# A nanobody against a DUF4351 domain-containing protein

The surface this nanobody covers is mostly helical, mixing charged and polar side chains with nonpolar ones. It belongs to a DUF4351 domain-containing protein from an unclassified Synechocystis.

Target sequence: MLQGIERGQKSLLLKQIRHRFGELNAVNLSRIDILTVPQLEQLGEVLLDCSDFAELEQWLAAQSETPERKI

Starting nanobody: QVQLQESGGGLVQAGGSLRLSCAASGRTDGRSVVAWFRQTPGKEREFVAAILWRDDYPLYADSVKGRLTISRGNAKNTVSLQMNVLKPDDTAVYYCAAVIIRGGRPNEYWGQGTQVTVSS

Predicted structure:
């Protein structure tokens, strides 16, 4: 996956999350850092649907606690 | 194990500059995030800046945007925080934190902190 596309998606999502929920801790930043492009797209949908930060954090933990295939 | 050591703190006049460094030793494979937080007595630690390691992506708290720059340092396993146009409100203990991913799990490490004091 091209770094530019992934970086652009992360930048936008981070701005939206931080605006809505405030600053993230280092662990949650790490959980976002390791997401694949499909997972970043899913994060966009989750962000629209979640009611609070706890729901978002739960989703993040579920993605990063499972080993991902690296390319 | 990973150990983090901050350096570069000190006393500086308002408008001045400091360069903080965070050196990591030990097993740093799987590093995902390096971040700086700061704390004044009686307040919670406040996010300052971070690098998302995989994409070399920096982000900053709004209160420091345009004045601080986080980057990978010249020495191996270091991260720098260049601090310009310092204000008395920047006075705090600055902590380096790193997250290392091992087996899909994030592990968080903290340094001991370095004092930055900005005199008016």
């Amino acid at each position: 996956m091209l770094q530019g596309i992934e970086r652009g998606q992360k930048s936008l999502l981070l701005k939206q999350i931080r605006h809505r929920f405030g600053e993230l801790n280092a662990v949650n930043l790490s959980r976002i850092d390791i997401l694949t492009v499909p997972q970043l797209e899913q994060l966009g949908e989750v962000l629209l649907d979640c009611s609070d930060f706890a729901e978002l954090e739960q989703w993040l933990a579920a993605q990063s606690e499972t080993p991902e295939r690296k390319i | 194990q990973v150990q983090l050591q901050e350096s570069g703190g000190g006393l500086v006049q308002a408008g001045g500059s400091l360069r903080l460094s965070c050196a990591a030793s030990g097993r740093t494979d799987g590093r995902s995030v390096v971040a700086w937080f700061r704390q004044t007595p009686g307040k919670e630690r406040e996010f300052v800046a971070a690098i998302l390691w995989r994409d070399d992506y920096p982000l900053y708290a709004d209160s420091v945007k345009g004045r601080l720059t986080i980057s990978r340092g010249n020495a191996k396993n270091t991260v720098s925080l260049q601090m310009n146009v310092l204000k008395p409100d920047d006075t705090a203990v600055y902590y380096c934190a790193a997250v290392i991913i091992r087996g899909g799990r994030p592990n968080e490490y903290w340094g001991q902190g370095t004092q930055v004091t900005v005199s008016s």

All structures and binding verdicts here come from computation, not experiment. Numbering runs sequentially along each chain rather than following an antibody scheme. Residues belong to the binder unless marked as the target's. Each mutant is built on the baseline, the best design so far, and compared with it.

## 1. L52A and P58A

In CDR2, L52 rests against target D33, while P58 grazes target R7. Does this mutant enhance binding?

Result: No, predicted binding falls sharply. A52 hardly reaches target D33, A58 touches nothing steadily, and R54 stops packing against target D33. Shrinking these side chains may leave the loop poorly supported.

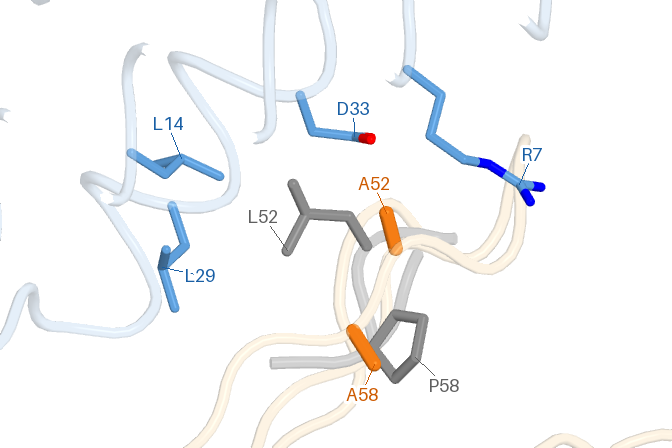
L52A and P58A near target R7, L14, L29 and D33, with old side chains gray, new ones orange and target residues blue. Throughout, dashed lines are the polar contacts of just the one model drawn; the text follows the consensus of the predictions, so the two can differ.

## 2. D56N and E108M

D56 in CDR2 brushes target R7, and E108 in CDR3 lies against target V27. Is it correct to say that this mutant outperforms the baseline?

Result: Incorrect; it is predicted to underperform badly. No reliable bound arrangement emerges. Both substitutions remove a negative charge, but their effects cannot be separated.

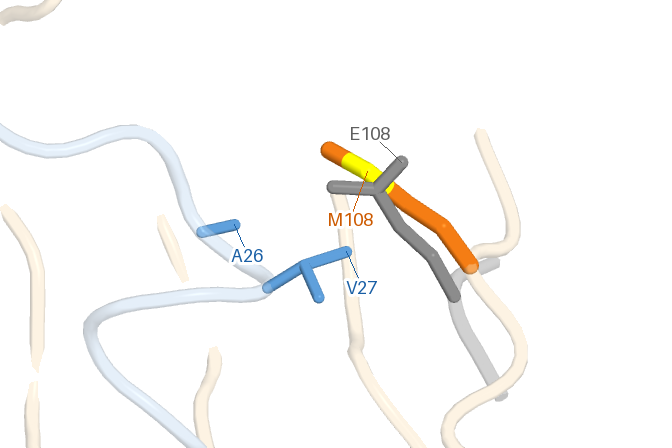
E108M beside target A26 and V27.

## 3. V99T and P106I

In CDR3, V99 sits against target A26, V27 and S30, and P106 against target V27. With these substitutions, would the binder hold on more firmly?

Result: Yes, more firmly in the model, and both are carried forward. T99 keeps valine's packing and adds a hydrogen bond to target S30, while I106 reaches target S30 and R31. Threonine probably fits because it offers a hydroxyl within valine's shape, though isoleucine may share the credit.

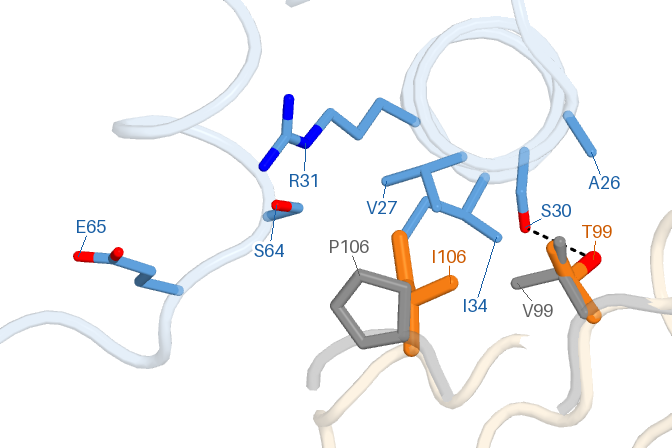
V99T and P106I near target A26, V27, S30 and R31.

## 4. G104T and E108D

G104 in CDR3 skims target S64 and T66, and E108 still meets target V27. Does this pair strengthen binding?

Result: No, the prediction is far weaker, with no trustworthy placement of the binder. Aspartate keeps the charge but shortens the reach, while threonine restricts a flexible backbone. Either could be responsible.

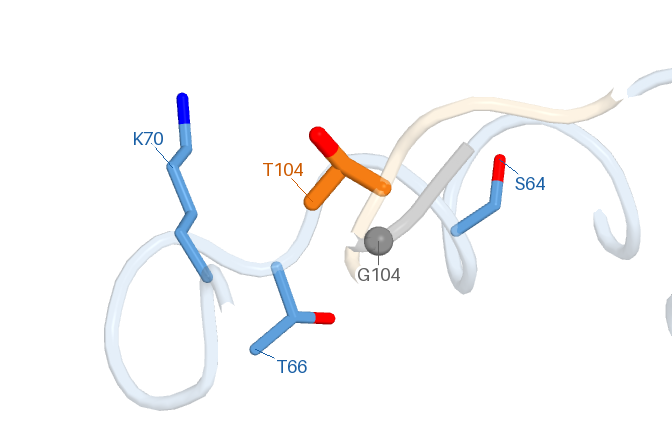
G104T near target S64, T66 and K70.

## 5. A35I and G104Y

A35 in CDR1 has no stable target contact, and G104 only skims target S64 and T66. Is it correct that these larger residues beat the baseline?

Result: Incorrect; modelled binding is weaker. I35 merely grazes target L24, A26 and L29, and Y104 reaches nothing new. The salt bridge from R54 to target D33 disappears, as does some packing by V33 and T99, suggesting that the bulk displaces useful contacts.

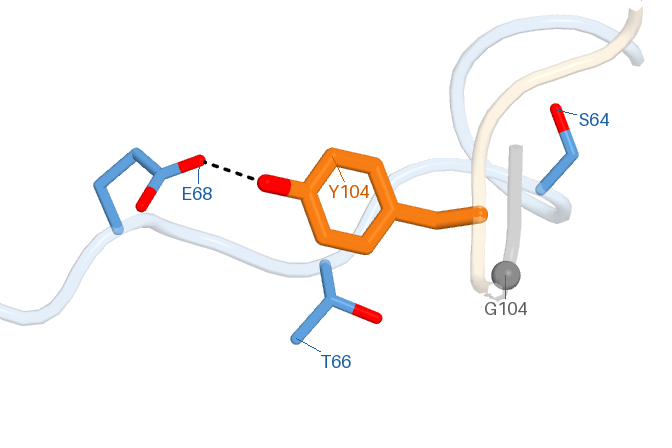
G104Y near target S64, T66 and E68.

## 6. V33I and L59N

V33 in CDR1 nestles against target A26, L29 and S30. L59 in CDR2 meets target L14, R18 and L29. Would this mutant grip more firmly?

Result: No, it is expected to grip far less firmly, and its position on the target is uncertain. Isoleucine may crowd a snug site, or polar asparagine may suit the target's leucines poorly.

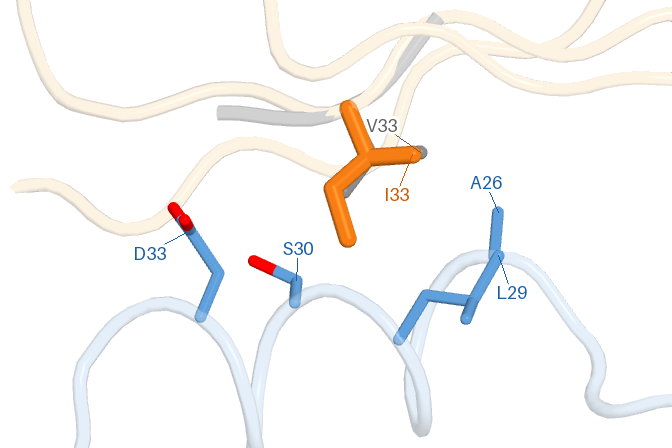
V33I, laid onto the earlier design's pose, with target A26, L29, S30 and D33.

## 7. D56W and A97Y

D56 lightly touches target R7, while A97 in CDR3 makes no lasting contact. Do aromatic rings here enhance binding?

Result: No, computed binding drops steeply. W56 finds no steady partner. Y97 reaches target A26, but T99 loses its packing against target A26 and S30, so the ring may be displacing its neighbor.

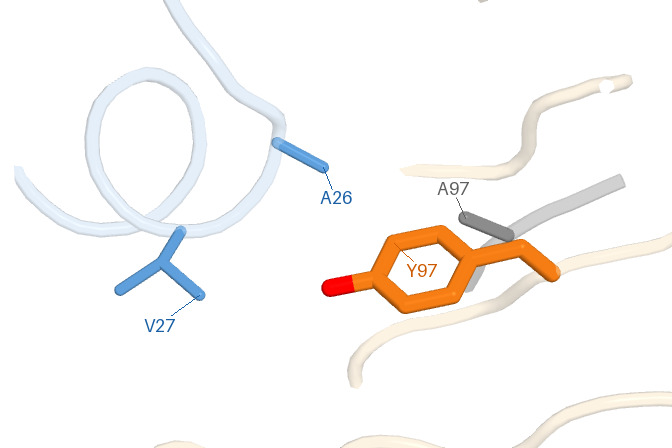
A97Y beside target A26 and V27.

## 8. V33A and I106P

V33 contacts target A26, L29 and S30, and I106 contacts target S30 and R31. Is it correct to say that this mutant outperforms the baseline?

Result: Incorrect; it is predicted to fall far short. A33 loses target A26, and proline retreats to target V27. Although A33's backbone gains a hydrogen bond to target S30, those from S32 and T99 vanish. Both branched side chains may help seat this region.

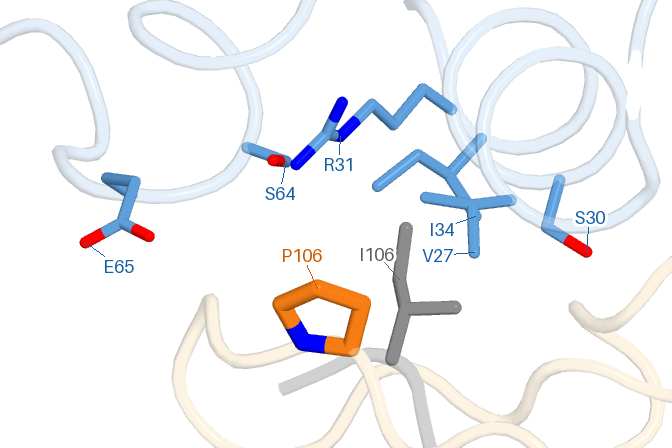
I106P near target V27, S30, R31 and I34.

## 9. S32F and Y57R

S32 in CDR1 hydrogen-bonds to target S30 and D33. Y57 in CDR2 leans on target S11 and hydrogen-bonds to it. Would these replacements give a firmer hold?

Result: No, the predicted hold is much weaker, without a dependable bound structure. Phenylalanine cannot make serine's side-chain hydrogen bonds, and arginine may be repelled by target R7 and K10.

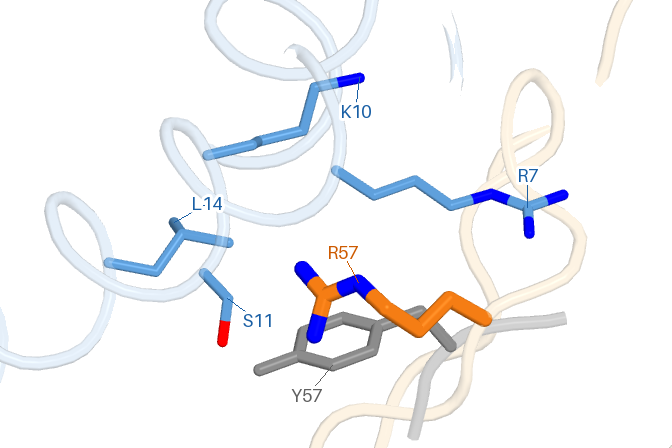
Y57R near target R7, K10, S11 and L14.

## 10. S32N and R102D

S32 hydrogen-bonds to target S30 and D33, whereas R102 in CDR3 has no steady partner. Does this mutant enhance binding?

Result: Yes, predicted binding improves, and this becomes the baseline. N32 preserves the hydrogen bonds and also packs against target S30, plausibly because its amide reaches farther. D102 makes no stable contact, though the charge reversal could contribute indirectly.

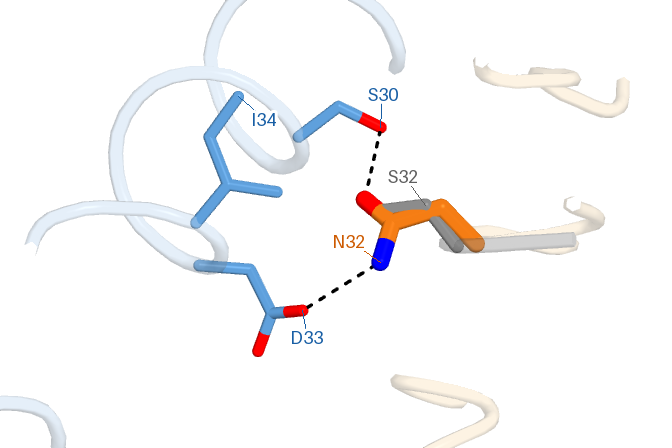
S32N near target S30, D33 and I34.

## 11. L52I and R54Y

L52 brushes target L14 and D33. R54, also in CDR2, sits near the like-charged target K10, but forms a salt bridge with target D33 and hydrogen-bonds to its backbone. Is it correct that this pair surpasses the baseline?

Result: Incorrect; it underperforms in the model. I52 only grazes target D33, and Y54 has no lasting contact. Losing arginine's interactions probably outweighs any relief from repulsion.

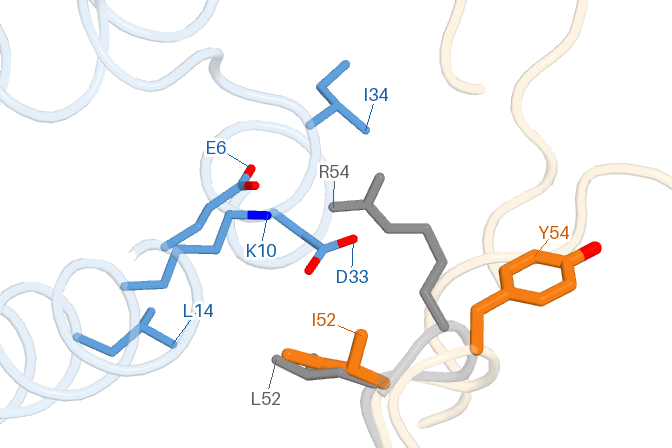
R54Y and L52I near target E6, K10, L14 and D33.

## 12. R31I and P58L

Neither R31 in CDR1 nor P58 in CDR2 touches the target steadily. Would nonpolar isoleucine and leucine make the binder hold more firmly?

Result: Yes, the computed hold is firmer, and both are kept. Neither new residue makes a steady contact, so the gain has no direct explanation. CDR2 may settle differently: L52 now packs against target K10 and D33, and D55's backbone hydrogen-bonds to target R7, although L59 leaves target L29.

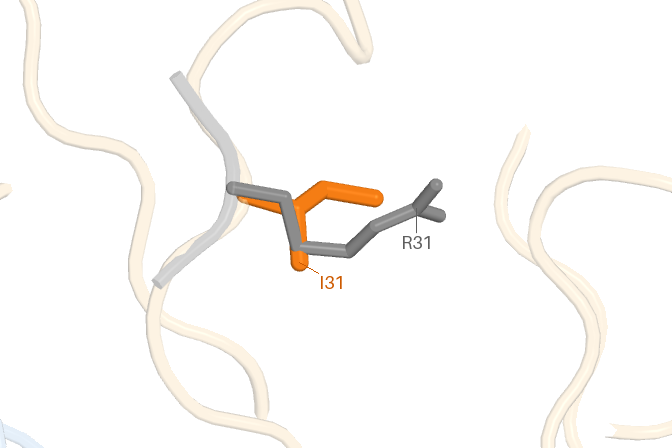
R31I, with no target residue close enough to be drawn.

## 13. N32S and T99L

N32 hydrogen-bonds to target S30 and D33. T99 packs against target A26, V27 and S30, hydrogen-bonding to the last. Does this mutant improve binding?

Result: No, predicted binding is greatly reduced. S32 keeps its hydrogen bonds but loses asparagine's packing, while L99 keeps the packing but has no hydroxyl. Salt bridges from R54 to target D33 and D55 to target R7 also go, suggesting a wider shift.

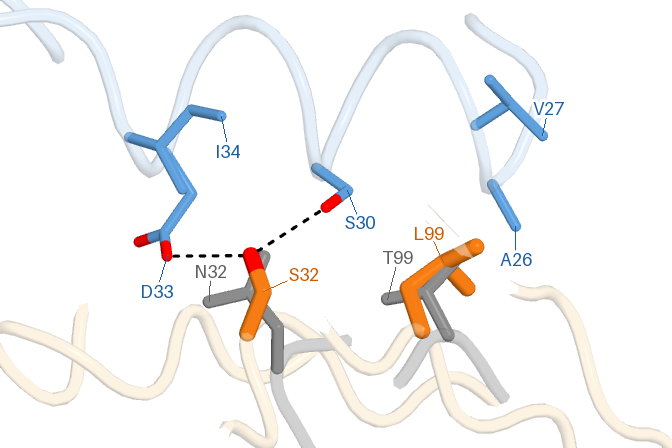
T99L and N32S near target A26, V27, S30 and D33.

## 14. I101R and I106D

In CDR3, I101 rests on target I34, and I106 on target V27, S30 and R31. Is it correct that charged residues here outperform the baseline?

Result: Incorrect; expected binding is far weaker. R101 still meets target I34, but D106 trades its packing for a hydrogen bond to target S30, and T99 loses its own bond there. Nonpolar coverage seems more useful than charge at 106.

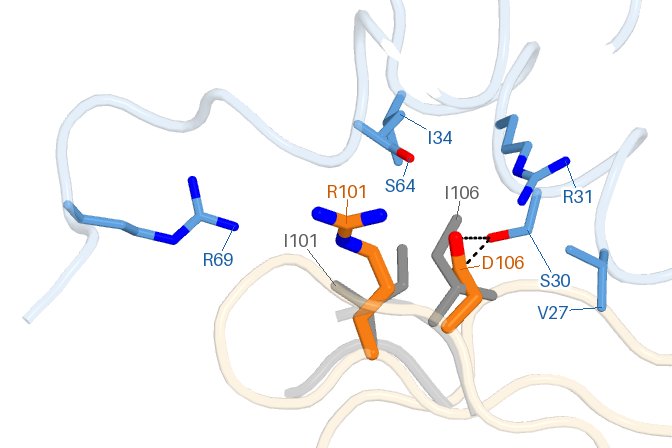
I106D and I101R near target V27, S30, R31 and I34.

## 15. V33A and D55S

V33 touches target A26, L29 and S30. D55 in CDR2 forms salt bridges with target R7 and K10, but lies near the negative target D33. Would smaller residues give a firmer grip?

Result: No, the modelled grip loosens. A33 retains only target S30. S55 hydrogen-bonds to target D33, but this apparently cannot make up for the lost packing and salt bridges.

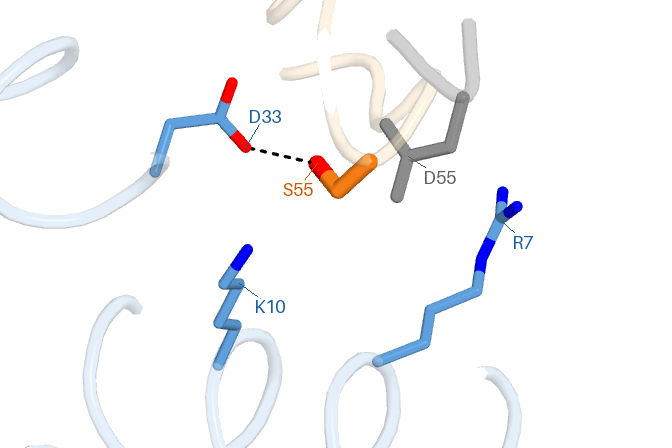
D55S near target R7, K10 and D33.

## 16. G104M and I106Y

G104 grazes target S64 and P67, while I106 covers target V27, S30 and R31. Does this mutant enhance binding?

Result: No, predicted binding declines sharply. M104 reaches target T66, and Y106 adds target I34 and S64 while giving up target V27. R54 loses its salt bridge to target D33, so the extra reach may unsettle the fit.

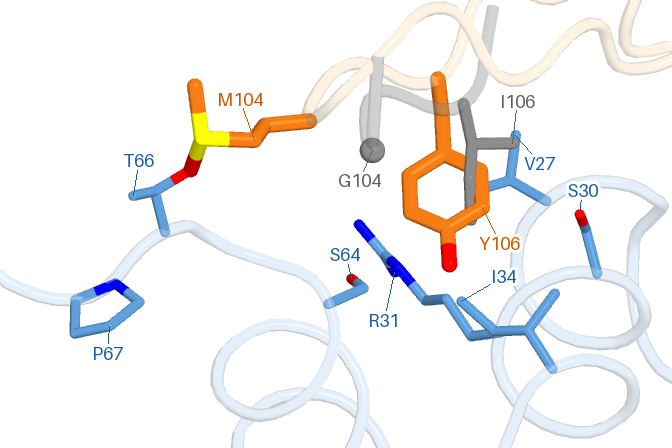
I106Y and G104M near target V27, S30, R31, I34, S64 and T66.

## 17. V33N and T99R

V33 and T99 both contact target A26 and S30, alongside target L29 and V27 respectively. Is it correct that this mutant betters the baseline?

Result: Incorrect; it is predicted to do far worse, and no convincing complex forms. An amide and a long charged chain probably suit this tight, largely nonpolar patch poorly.

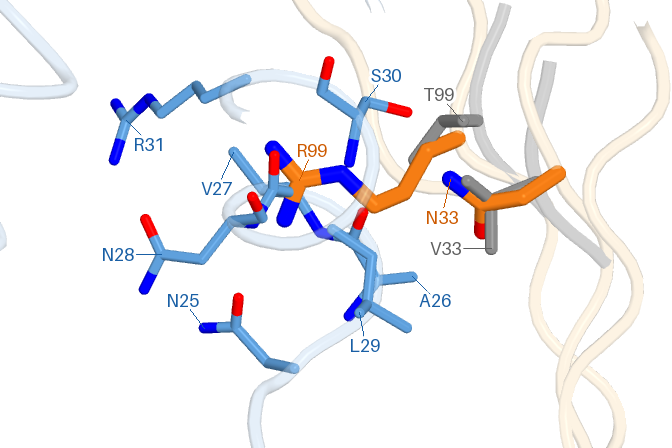
T99R and V33N, laid onto the earlier design's pose, near target A26, V27, L29 and S30.

## 18. L59Y and T99Y

L59 leans on target R18. T99 packs against target A26, V27 and S30 and hydrogen-bonds to that serine. Would tyrosines hold the target more firmly?

Result: No, less firmly by prediction. Y59 adds target L29 and a hydrogen bond to target L24's backbone. However, Y99 loses target S30, V33 loses target A26, and framework F47 loses target E23. The rings may be too large to fit without moving their neighbors.

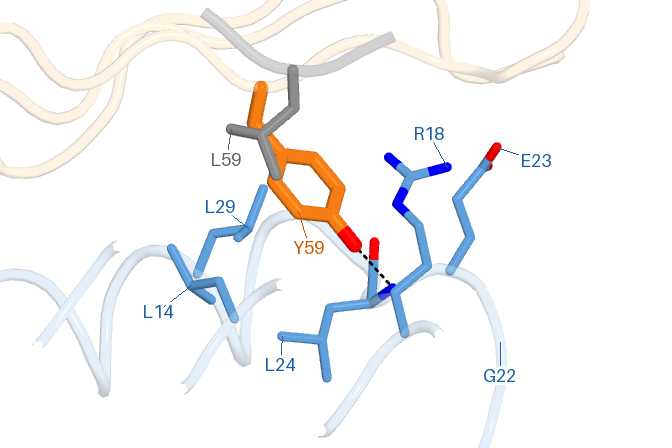
L59Y near target L14, R18, E23, L24 and L29.

## The best design

The best design is mutant 12, carrying R31I, S32N, P58L, V99T, R102D and P106I. Its interface is modelled with confidence, and it is predicted to bind far better than the starting nanobody.

Final sequence: QVQLQESGGGLVQAGGSLRLSCAASGRTDGINVVAWFRQTPGKEREFVAAILWRDDYLLYADSVKGRLTISRGNAKNTVSLQMNVLKPDDTAVYYCAATIIDGGRINEYWGQGTQVTVSS

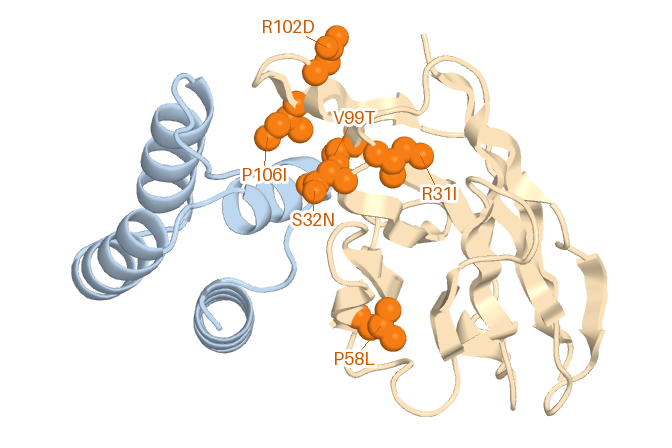
The final complex, with the target pale blue, the binder pale orange and side chains that differ from the start shown as orange spheres.

## What this target wants

Because substitutions came in pairs, single-position preferences are inferences. Around target A26, V27, L29, S30 and R31, the predictions favor compact, branched side chains: valine at 33, threonine at 99 and isoleucine at 106. Target S30 is well served by hydrogen bonds from T99 and N32, the latter also reaching target D33.

In CDR2, they favor complementary charges, with R54 facing target E6 and D33, and D55 facing target R7 and K10. L52, Y57, L59 and, in CDR3, I101 supply the surrounding packing.

The predictions argue against shrinking V33, putting bulk at 97 or 99, placing charge at 106, or replacing G104 or E108. They also discourage new contacts that cost existing ones, especially the salt bridge from R54 to target D33, which many weaker mutants lose.